User: How can a nanobody grip a largely helical surface where a few greasy side chains lie among many charged ones? The target is a putative phosphoglycerate mutase from Bacillales.

Target sequence: MRIGLIRHGRTEWNALGKIQGQTDTPLNEEGVRQAHALANRLLAEGQQWDGVVSSDLMRASETARIIASTLGIPQLPSDARLRERYFGVIEGTTEAERLAKWGANWRSADCGQESDLELRTRALSFVEDAMERYPGQNLLAVTHGSLLAQLLKGLCEELEDKPIGNMAFSIFERDDNRWRPLLHNCTLHLDQIQAESSKL

Starting nanobody: QVQLVETGGGLVQPGGSLRLSCTASGFLGDLREVTWYRQAPGKQRELVAVIFMKSGITNYTDSVRGRFTISRDNTKNMVYLQMNSLKPEDTAVYYCNVLGEDSWGQGTQVTVSS

Computed backbone of the complex, before any changes:
Amino acid sequence: MRIGLIRHGRTEWNALGKIQGQTDTPLNEEGVRQAHALANRLLAEGQQWDGVVSSDLMRASETARIIASTLGIPQLPSDARLRERYFGVIEGTTEAERLAKWGANWRSADCGQESDLELRTRALSFVEDAMERYPGQNLLAVTHGSLLAQLLKGLCEELEDKPIGNMAFSIFERDDNRWRPLLHNCTLHLDQIQAESSKL
Amino acid sequence: QVQLVETGGGLVQPGGSLRLSCTASGFLGDLREVTWYRQAPGKQRELVAVIFMKSGITNYTDSVRGRFTISRDNTKNMVYLQMNSLKPEDTAVYYCNVLGEDSWGQGTQVTVSS
């Protein structure tokens, strides 16, 4: 079994520096172009993918829809375990607003946010269930930055903990009792967008 | 409905060890995962360890990594939390549960003091 892990495309709240968490924000126009860039890369590479699952948040499900449609593969039922970190009362705020309201220590304020282990645990629960439900299949999963960072740590602790950009693509293969990284945090498909834009 | 019971708490000196036990009315091996939480006085309950019952994969919060070990014994229908190199900061009531369950047992008190 292979699992391809994808952070959703860009949103307006990404552009504005607002914490999204589980607030249901859509892709922006750049986010839609980014999703098509990865989908076209996957189509050109010709690897067999059997389905696309996503978080039920629209920025992830819209990214998954574009990929599934381009590849001609099923969009599987969404899974709430793939949702972004719940950030509680700070969702929708910029850093300037957080500093003004809660001060420099706003991360330690009781905002009701999920811990790293809670986030990682539900992400790993999804992967365990996917192996049982879709045995021997190659799945694409569209999720979010904080969840993906924790899932990568859970699958392979040795991986370098770098920032995960919109539409970053990683691939893991199940080898008996472990997950082996085949690709980590790749954004080469976004270079295609730049090359095409420079021709116009 | 599976009822979970915690045992094995007590008073221990810093650097000491304890082993907590989690038992259930049903077979623990049928659960997707078993979790250990703790709640210190005046703090929110925090997840500290998890074991996935099918794969045997374990994960820990950073403050206990390398000191705590979650394990299972299917023949005894037990999940354990082995706690080594205990610190005063580990003083809490410890609970075993499953992810997303709102119902909690009585827990077991762990006190680390000199």
């Amino acid at each position: 079994m292979r699992i391809g892990l994808i952070r959703h495309g860009r949103t307006e709240w990404n552009a504005l520096g607002k914490i999204q968490g589980q607030t249901d924000t859509p892709l922006n126009e750049e986010g839609v172009r980014q999703a098509h860039a990865l989908a076209n890369r996957l189509l050109a590479e010709g690897q067999q993918w059997d389905g696309v699952v996503s978080s039920d948040l629209m920025r992830a499900s819209e990214t998954a829809r574009i990929i599934a449609s381009t590849l001609g593969i099923p969009q599987l039922p969404s899974d709430a375990r793939l949702r972004e970190r719940y950030f509680g009362v700070i969702e929708g705020t910029t850093e300037a607003e957080r500093l003004a309201k809660w001060g420099a220590n706003w991360r330690s304020a009781d905002c009701g946010q999920e811990s790293d282990l809670e986030l990682r645990t539900r992400a790993l629960s999804f992967v365990e269930d996917a192996m049982e439900r879709y045995p021997g299949q190659n799945l694409l999963a569209v999720t979010h930055g904080s969840l993906l960072a924790q899932l990568l740590k859970g699958l392979c602790e040795e991986l370098e903990d770098k920032p995960i950009g919109n539409m970053a693509f990683s691939i893991f293969e199940r080898d008996d009792n472990r997950w082996r990284p085949l690709l980590h945090n790749c954004t080469l498909h976004l270079d295609q967008i730049q090359a095409e834009s420079s021709k116009l | 409905q599976v009822q979970l019971v915690e045992t094995g708490g007590g008073l221990v000196q810093p650097g000491g060890s304890l082993r907590l036990s989690c038992t259930a009315s049903g077979f623990l091996g049928d659960l997707r995962e078993v979790t250990w939480y703790r709640q210190a006085p005046g703090k929110q309950r925090e997840l500290v360890a998890v074991i996935f019952m099918k794969s045997g994969i374990t994960n820990y919060t950073d403050s206990v990594r390398g000191r705590f070990t979650i394990s299972r014994d299917n023949t005894k229908n037990m999940v354990y939390l082995q706690m080594n190199s205990l610190k005063p900061e580990d003083t809490a009531v410890y609970y075993c549960n499953v992810l997303g369950e709102d119902s909690w047992g009585q827990g077991t008190q762990v006190t680390v003091s000199s």

Reply: Burying a charge costs water contacts, so a binder must balance packing against polar pairing. Here the binder's Leu47 (framework), Val50 and Phe52 (CDR2) and Leu99 (CDR3) rest on the target's helix, while its Arg32 (CDR1) and Lys54 (CDR2) pair with target Asp129 and Glu132. Numbering is sequential along each chain, not by an antibody scheme. All structures and outcomes here are a structural model's predictions, plausible but unverified by measurement.

User: Would you expect Asp30Ser, Met53Ser and Asn59Gln to loosen the hold?

Reply: No, the predicted hold tightens, and this variant becomes the working design. In CDR2, Gln59 keeps the hydrogen bond to target Arg120, and its longer side chain also packs against Arg120 and Leu124. The binder's Tyr60 backbone bonds to Arg120 too. Positions 30 and 53 make no lasting contact before or after, so Gln59 is a plausible cause, though not an isolated one.

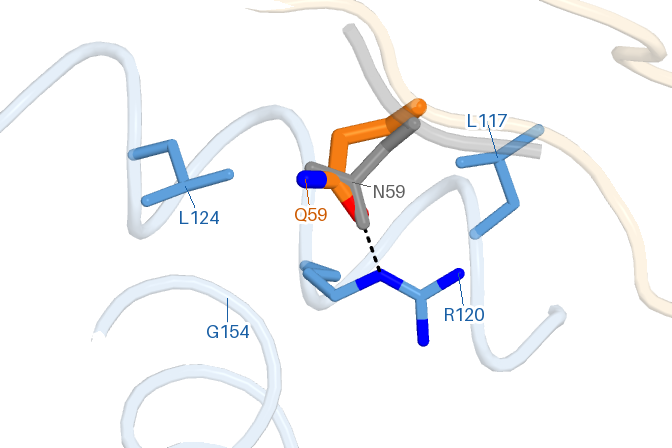
Asn59Gln is shown near target Arg120 and Leu124, with the old side chain gray, the new one orange and target residues blue. Dashes in these pictures mark polar contacts in a single prediction; the text counts only contacts that most of the models share.

User: Does a variant with Val50Gln, Lys54His and Gln59Asp bind better than the working design?

Reply: No, it is predicted to be much poorer. Gln50 hydrogen-bonds to target Thr121 and Asp59 forms a salt bridge with Arg120, but position 59 leaves Leu124, His54 lacks the Glu132 salt bridge, and the binder's Phe52 comes off Thr121. The new polar contacts may not repay those losses.

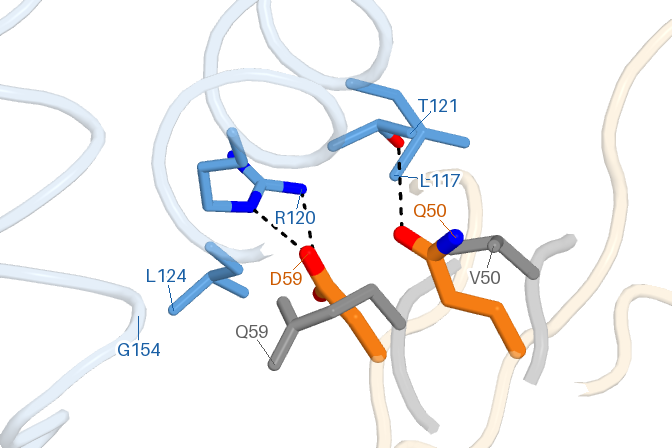
Gln59Asp and Val50Gln are shown with target Arg120, Thr121 and Leu124.

User: If I drop Glu33Ile with Leu99Val from the panel, do I miss a better binder?

Reply: No, predicted binding is about the same, so the working design stays. In CDR1, Ile33 packs against target Ser125, which glutamate only grazed, while the shorter Val99 loses Thr121. The two may offset each other.

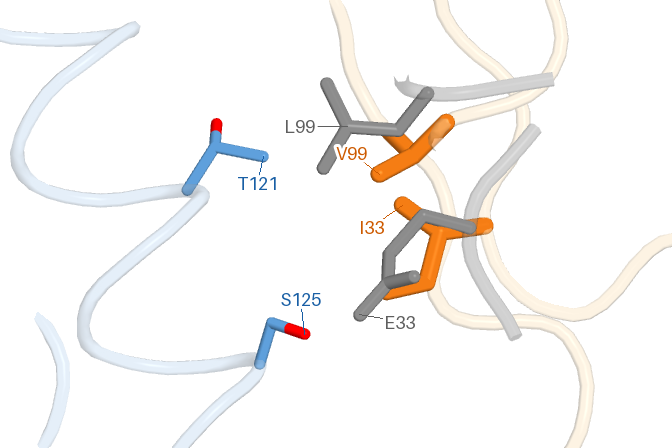
Glu33Ile and Leu99Val are shown with target Thr121 and Ser125.

User: Would Arg32Glu with Leu99Tyr weaken the grip?

Reply: No, the modelled grip is essentially unchanged. Reversing the charge at 32 removes the salt bridge to target Asp129, while Tyr99 keeps Thr121 and reaches Arg122. Either the bridge is worth little or the ring compensates.

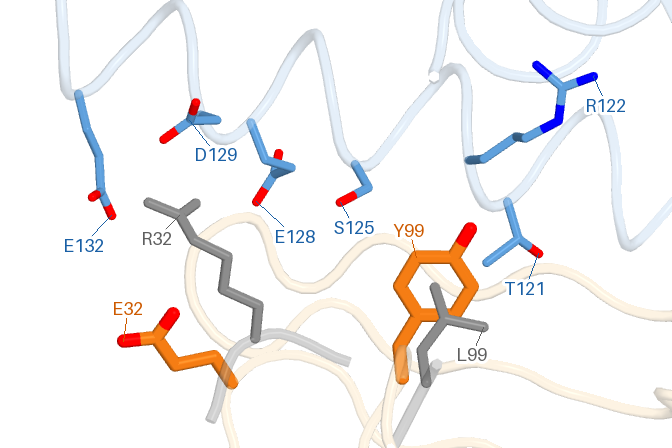
Leu99Tyr and Arg32Glu are shown with target Thr121, Arg122 and Asp129.

User: Is the Glu33Leu, Ser55Glu and Leu99Trp version a better binder?

Reply: No, it is computed to be far poorer. In CDR2, Glu55 trades serine's hydrogen bond to target Glu128 for a salt bridge with Arg174. Leu33 only skims the helix, and Trp99 stays on Thr121. Replacing a hydrogen-bond donor with an acid near Glu128 is one likely cost.

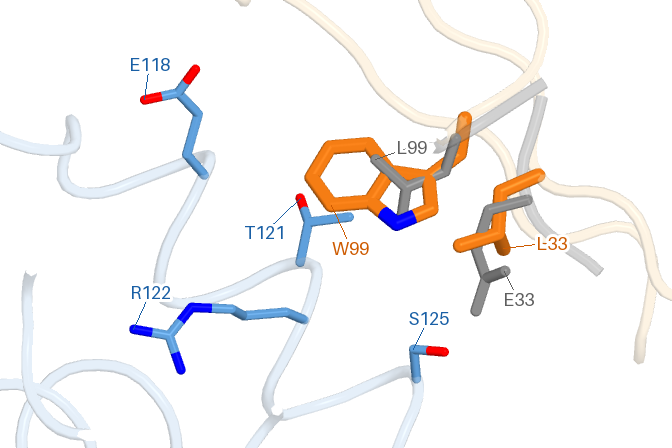
Leu99Trp and Glu33Leu are shown with target Thr121 and Ser125.

User: Would skipping Arg32Glu with Phe52Gly cost me a better binder?

Reply: No, skip it; predicted binding falls sharply, and no reliable bound arrangement emerges. Phe52 covered target Thr121, Leu124, Ser125 and Glu128, and glycine has no side chain to do that. Since Arg32Glu was tolerated earlier, the missing ring is the likelier cause.

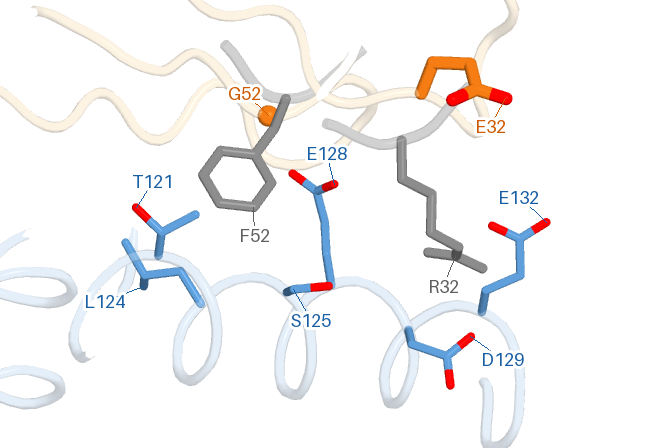
Phe52Gly and Arg32Glu are shown with target Thr121, Leu124, Ser125, Glu128 and Asp129.

User: Should Arg32Asp, Phe52Leu and Lys54His loosen the hold?

Reply: Yes, the predicted hold is much looser. Leu52 keeps target Leu124 and Glu128 but misses Thr121 and Ser125, suggesting that a greasy side chain needs the ring's breadth here. Asp32 also loses Asp129, and His54 reduces the Glu132 salt bridge to a hydrogen bond.

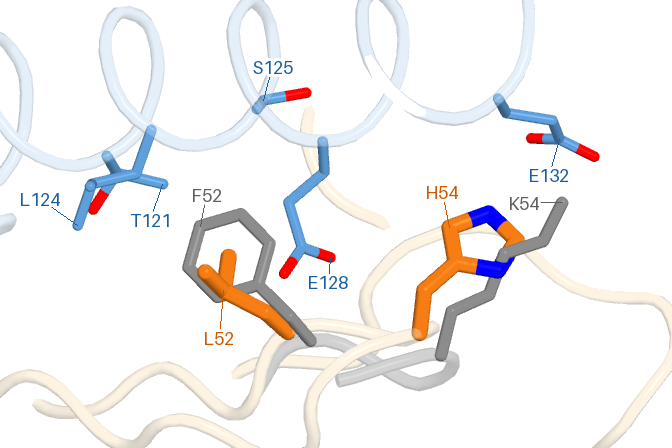
Phe52Leu and Lys54His are shown with target Leu124, Glu128 and Glu132.

User: Does Arg32Tyr with Val50Thr improve on the working design?

Reply: No, it is predicted to bind far worse. Tyr32 gives up target Asp129 and just brushes Glu128, and the binder's Tyr60 loses its bond to Arg120. Thr50 still packs on Thr121, but swapping a methyl for a hydroxyl may make that contact costlier to bury.

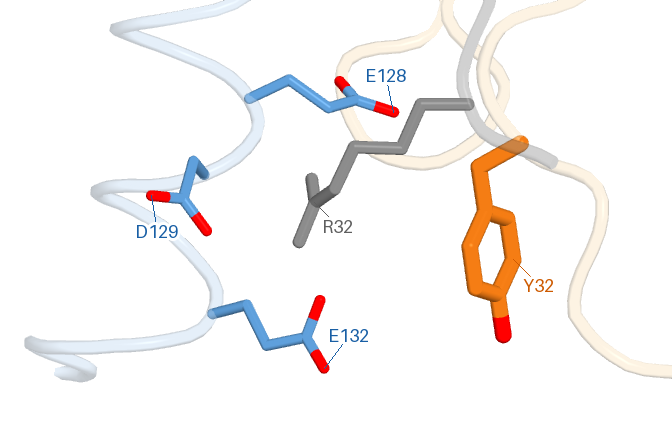
Arg32Tyr is shown with target Glu128, Asp129 and Glu132.

User: I'm tempted to drop Glu33Asp with Leu99Ile. Would I miss a better binder?

Reply: Yes, keep it; predicted binding improves, making this the working design. The edited residues hardly explain it: Asp33 sits near the like charge of target Glu128, and Ile99 touches Thr121 more lightly than leucine did. The gain may be indirect, as the binder's Ser53 backbone now bonds to Glu128 and its Leu47 reaches Thr121, although Tyr60 releases Arg120.

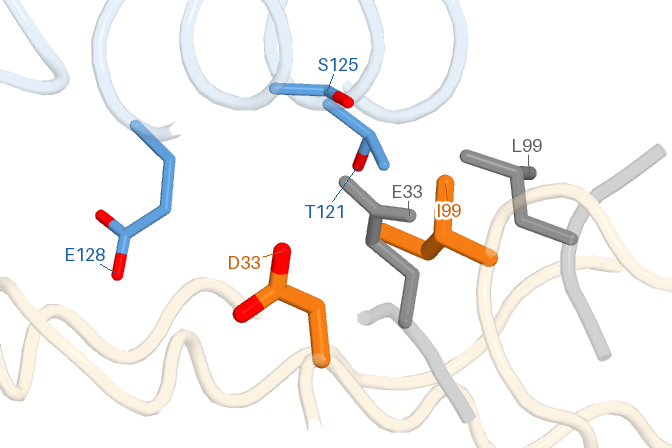
Glu33Asp and Leu99Ile are shown with target Thr121, Ser125 and Glu128.

User: Would you expect Asp33Asn, Ser55Tyr and Gln59Lys to slacken the grip?

Reply: Yes, the modelled grip weakens greatly, with no dependable placement on the target. Ser55 held target Glu128 through both backbone and side chain, which bulky tyrosine may disrupt. Lys59 would also bring a positive charge toward Arg120, glutamine's former partner.

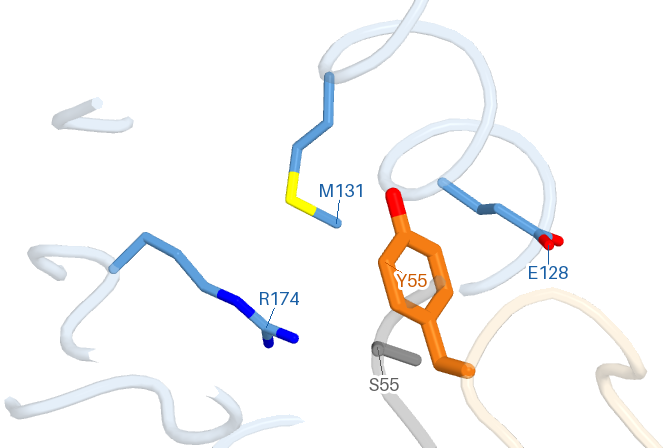
Ser55Tyr is shown with target Glu128, Met131 and Arg174.

User: Is the binder better with Val50Tyr, Phe52Ile and Lys54Tyr?

Reply: No, it is predicted to be much poorer, and its position is uncertain. The old residues lay along the target helix from Thr121 to Glu132. Adding two large rings while removing the central one probably spoils that fit.

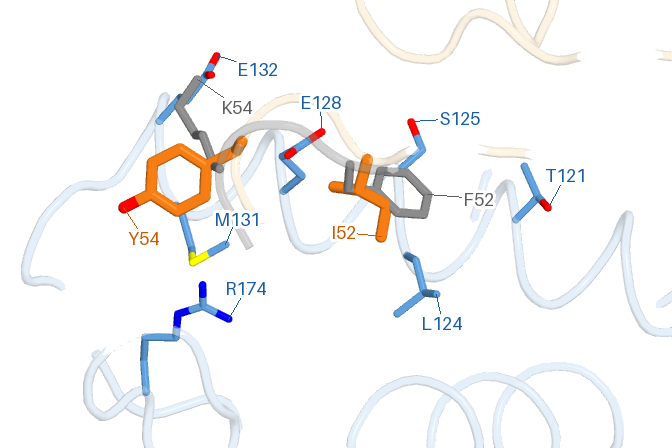
Lys54Tyr and Phe52Ile are shown with target Thr121, Leu124, Glu128 and Glu132.

User: Would leaving out Phe52Tyr, Ser55Ala and Ile99Thr mean missing a better binder?

Reply: No, computed binding declines steeply, without a trustworthy bound structure. Ala55 lacks the hydroxyl that bonded to target Glu128, Tyr52 adds one to a packed ring, and Thr99 makes a light contact more polar. Their effects cannot be separated.

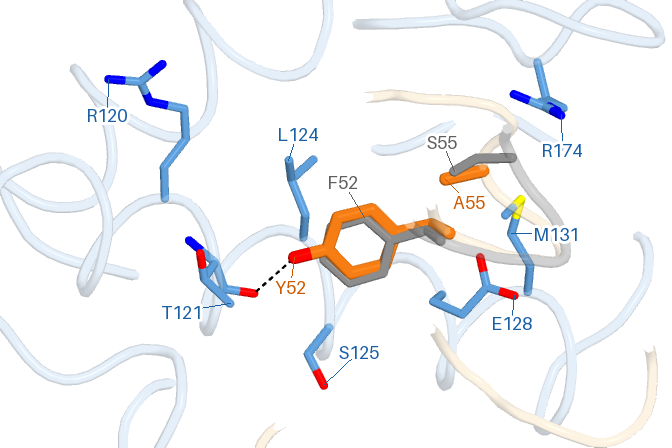
Phe52Tyr and Ser55Ala are shown with target Thr121, Leu124 and Glu128.

User: Would Asp33Arg with Val50Thr loosen the hold?

Reply: Yes, the predicted hold loosens greatly. Arg33 replaces an acid near target Glu128 with packing and a salt bridge to Asp129, though it approaches the positive Arg81. Thr50 remains on Thr121. Both variants carrying Val50Thr fare badly, which casts suspicion on that hydroxyl without proving it responsible.

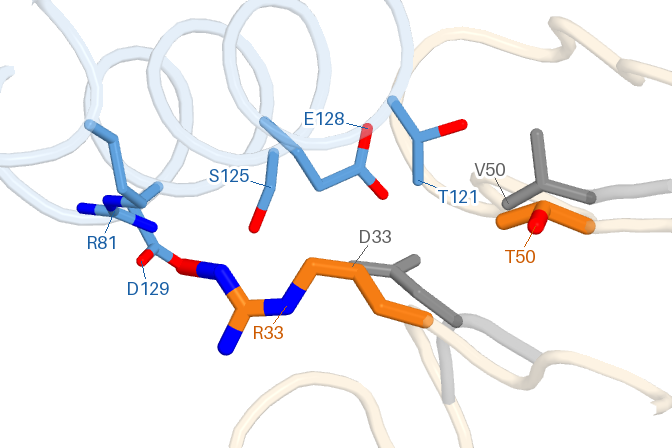
Asp33Arg and Val50Thr are shown with target Arg81, Thr121 and Asp129.

User: Does Ile57Thr with Ile99Leu make a better binder?

Reply: No, the two are predicted to be on par, and the working design stays. In CDR2, Thr57 gives up packing on target Leu124, and the backbones of binder residues 53 and 54 release Glu128. Leu99's return to Thr121 and the restored bond from binder Tyr60 to Arg120 may compensate.

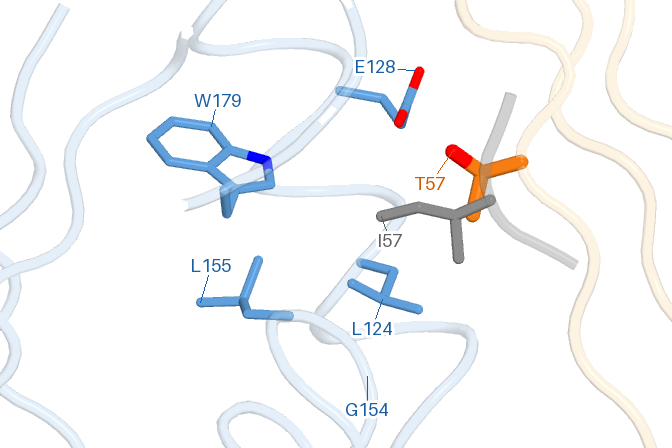
Ile57Thr is shown with target Leu124 and Glu128.

User: If I cut Leu28Ile, Arg32Lys and Lys54Ile from the panel, do I lose a better binder?

Reply: Yes, it is expected to bind better and becomes the working design. By now Lys54 packs against target Glu128, Met131 and Glu132 without a salt bridge. Ile54 keeps that packing and the backbone bond to Glu128, perhaps more cheaply because it has no charge to bury. In CDR1, position 28 stays clear of the target and Lys32 grazes Glu132, where arginine had lost steady contact. No edit can take sole credit.

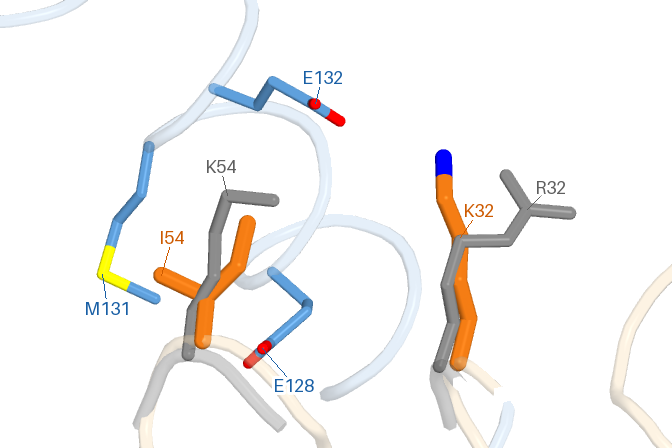
Lys54Ile and Arg32Lys are shown with target Glu128, Met131 and Glu132.

User: Do you expect Asp33Glu, Ser55Arg and Ile99Leu to weaken the grip?

Reply: Yes, the modelled grip is far weaker. Arg55 loses serine's bonds to target Glu128 and faces the like charge of Arg174. Binder residues 52 to 54 lose contacts with Glu128 as well. Glu33 bonds to Ser125 and Leu99 packs on Thr121, but both appeared in earlier working designs, so Arg55 is the main suspect.

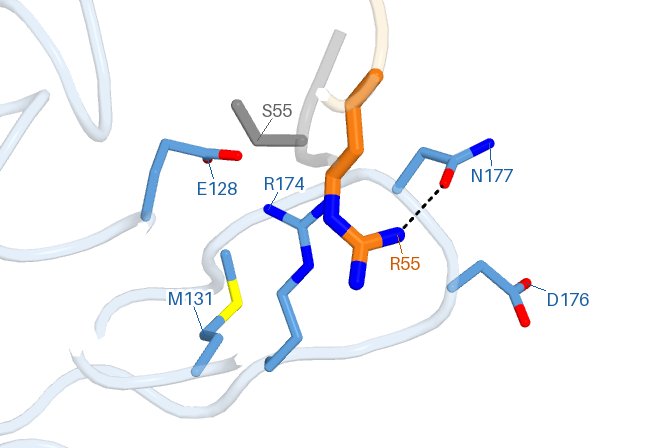
Ser55Arg is shown with target Glu128, Met131 and Arg174.

User: Is a variant with Phe52Tyr, Ile57Lys and Gln59Val the better binder?

Reply: No, it is predicted to be much poorer. Tyr52 and Lys57 gain hydrogen bonds to the target backbone at Thr121 and Gly154, respectively. However, Val59 abandons Arg120, and positions 57 and 59 both leave Leu124. Those losses probably outweigh the new bonds.

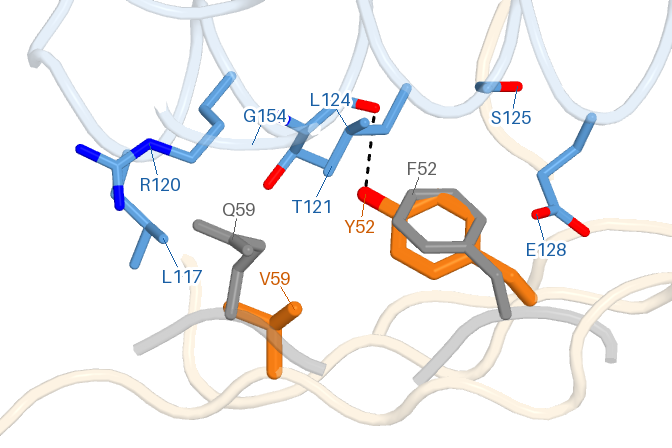
Phe52Tyr and Gln59Val are shown with target Arg120, Thr121 and Leu124.

User: Which design comes out best overall?

Reply: The one carrying Leu28Ile, Asp30Ser, Arg32Lys, Glu33Asp, Met53Ser, Lys54Ile, Asn59Gln and Leu99Ile. It is predicted to bind far better than the start, with a confidently modelled interface.

Final nanobody: QVQLVETGGGLVQPGGSLRLSCTASGFIGSLKDVTWYRQAPGKQRELVAVIFSISGITQYTDSVRGRFTISRDNTKNMVYLQMNSLKPEDTAVYYCNVIGEDSWGQGTQVTVSS

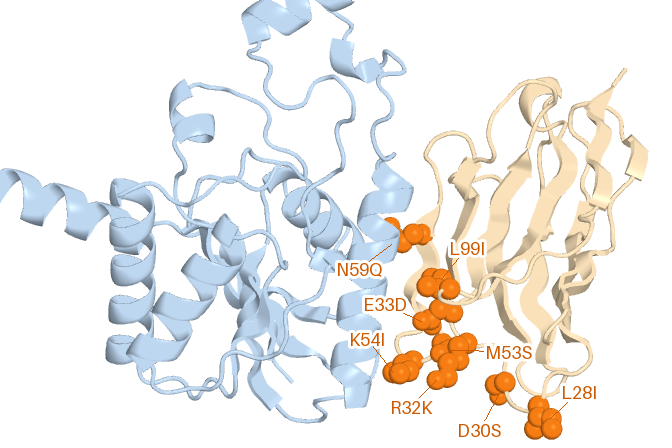
The whole final complex is shown with the target pale blue, the binder pale orange and side chains that differ from the start as orange spheres.

User: What does this target want from a binder?

Reply: The predictions favor a CDR2 fitted closely to the helix. They favor nonpolar Val50 on target Thr121, the Phe52 ring across Thr121, Leu124, Ser125 and Glu128, and Ile54 against Met131, supported by framework Leu47. Target Glu128 takes hydrogen bonds from the backbone of binder residues 53 to 55 and from the small Ser55 side chain. Neutral Gln59 bonds to target Arg120 while joining Ile57 on Leu124. Binder positions 32, 33 and 99 are more tolerant.

The predictions disfavor polar or bulky residues at 50, replacing Phe52 or Ser55, and charged or short nonpolar residues at 59, though these edits always came with others. They also discourage trading close packing for salt bridges, since every variant whose edited residue forms a new one is predicted to bind much worse.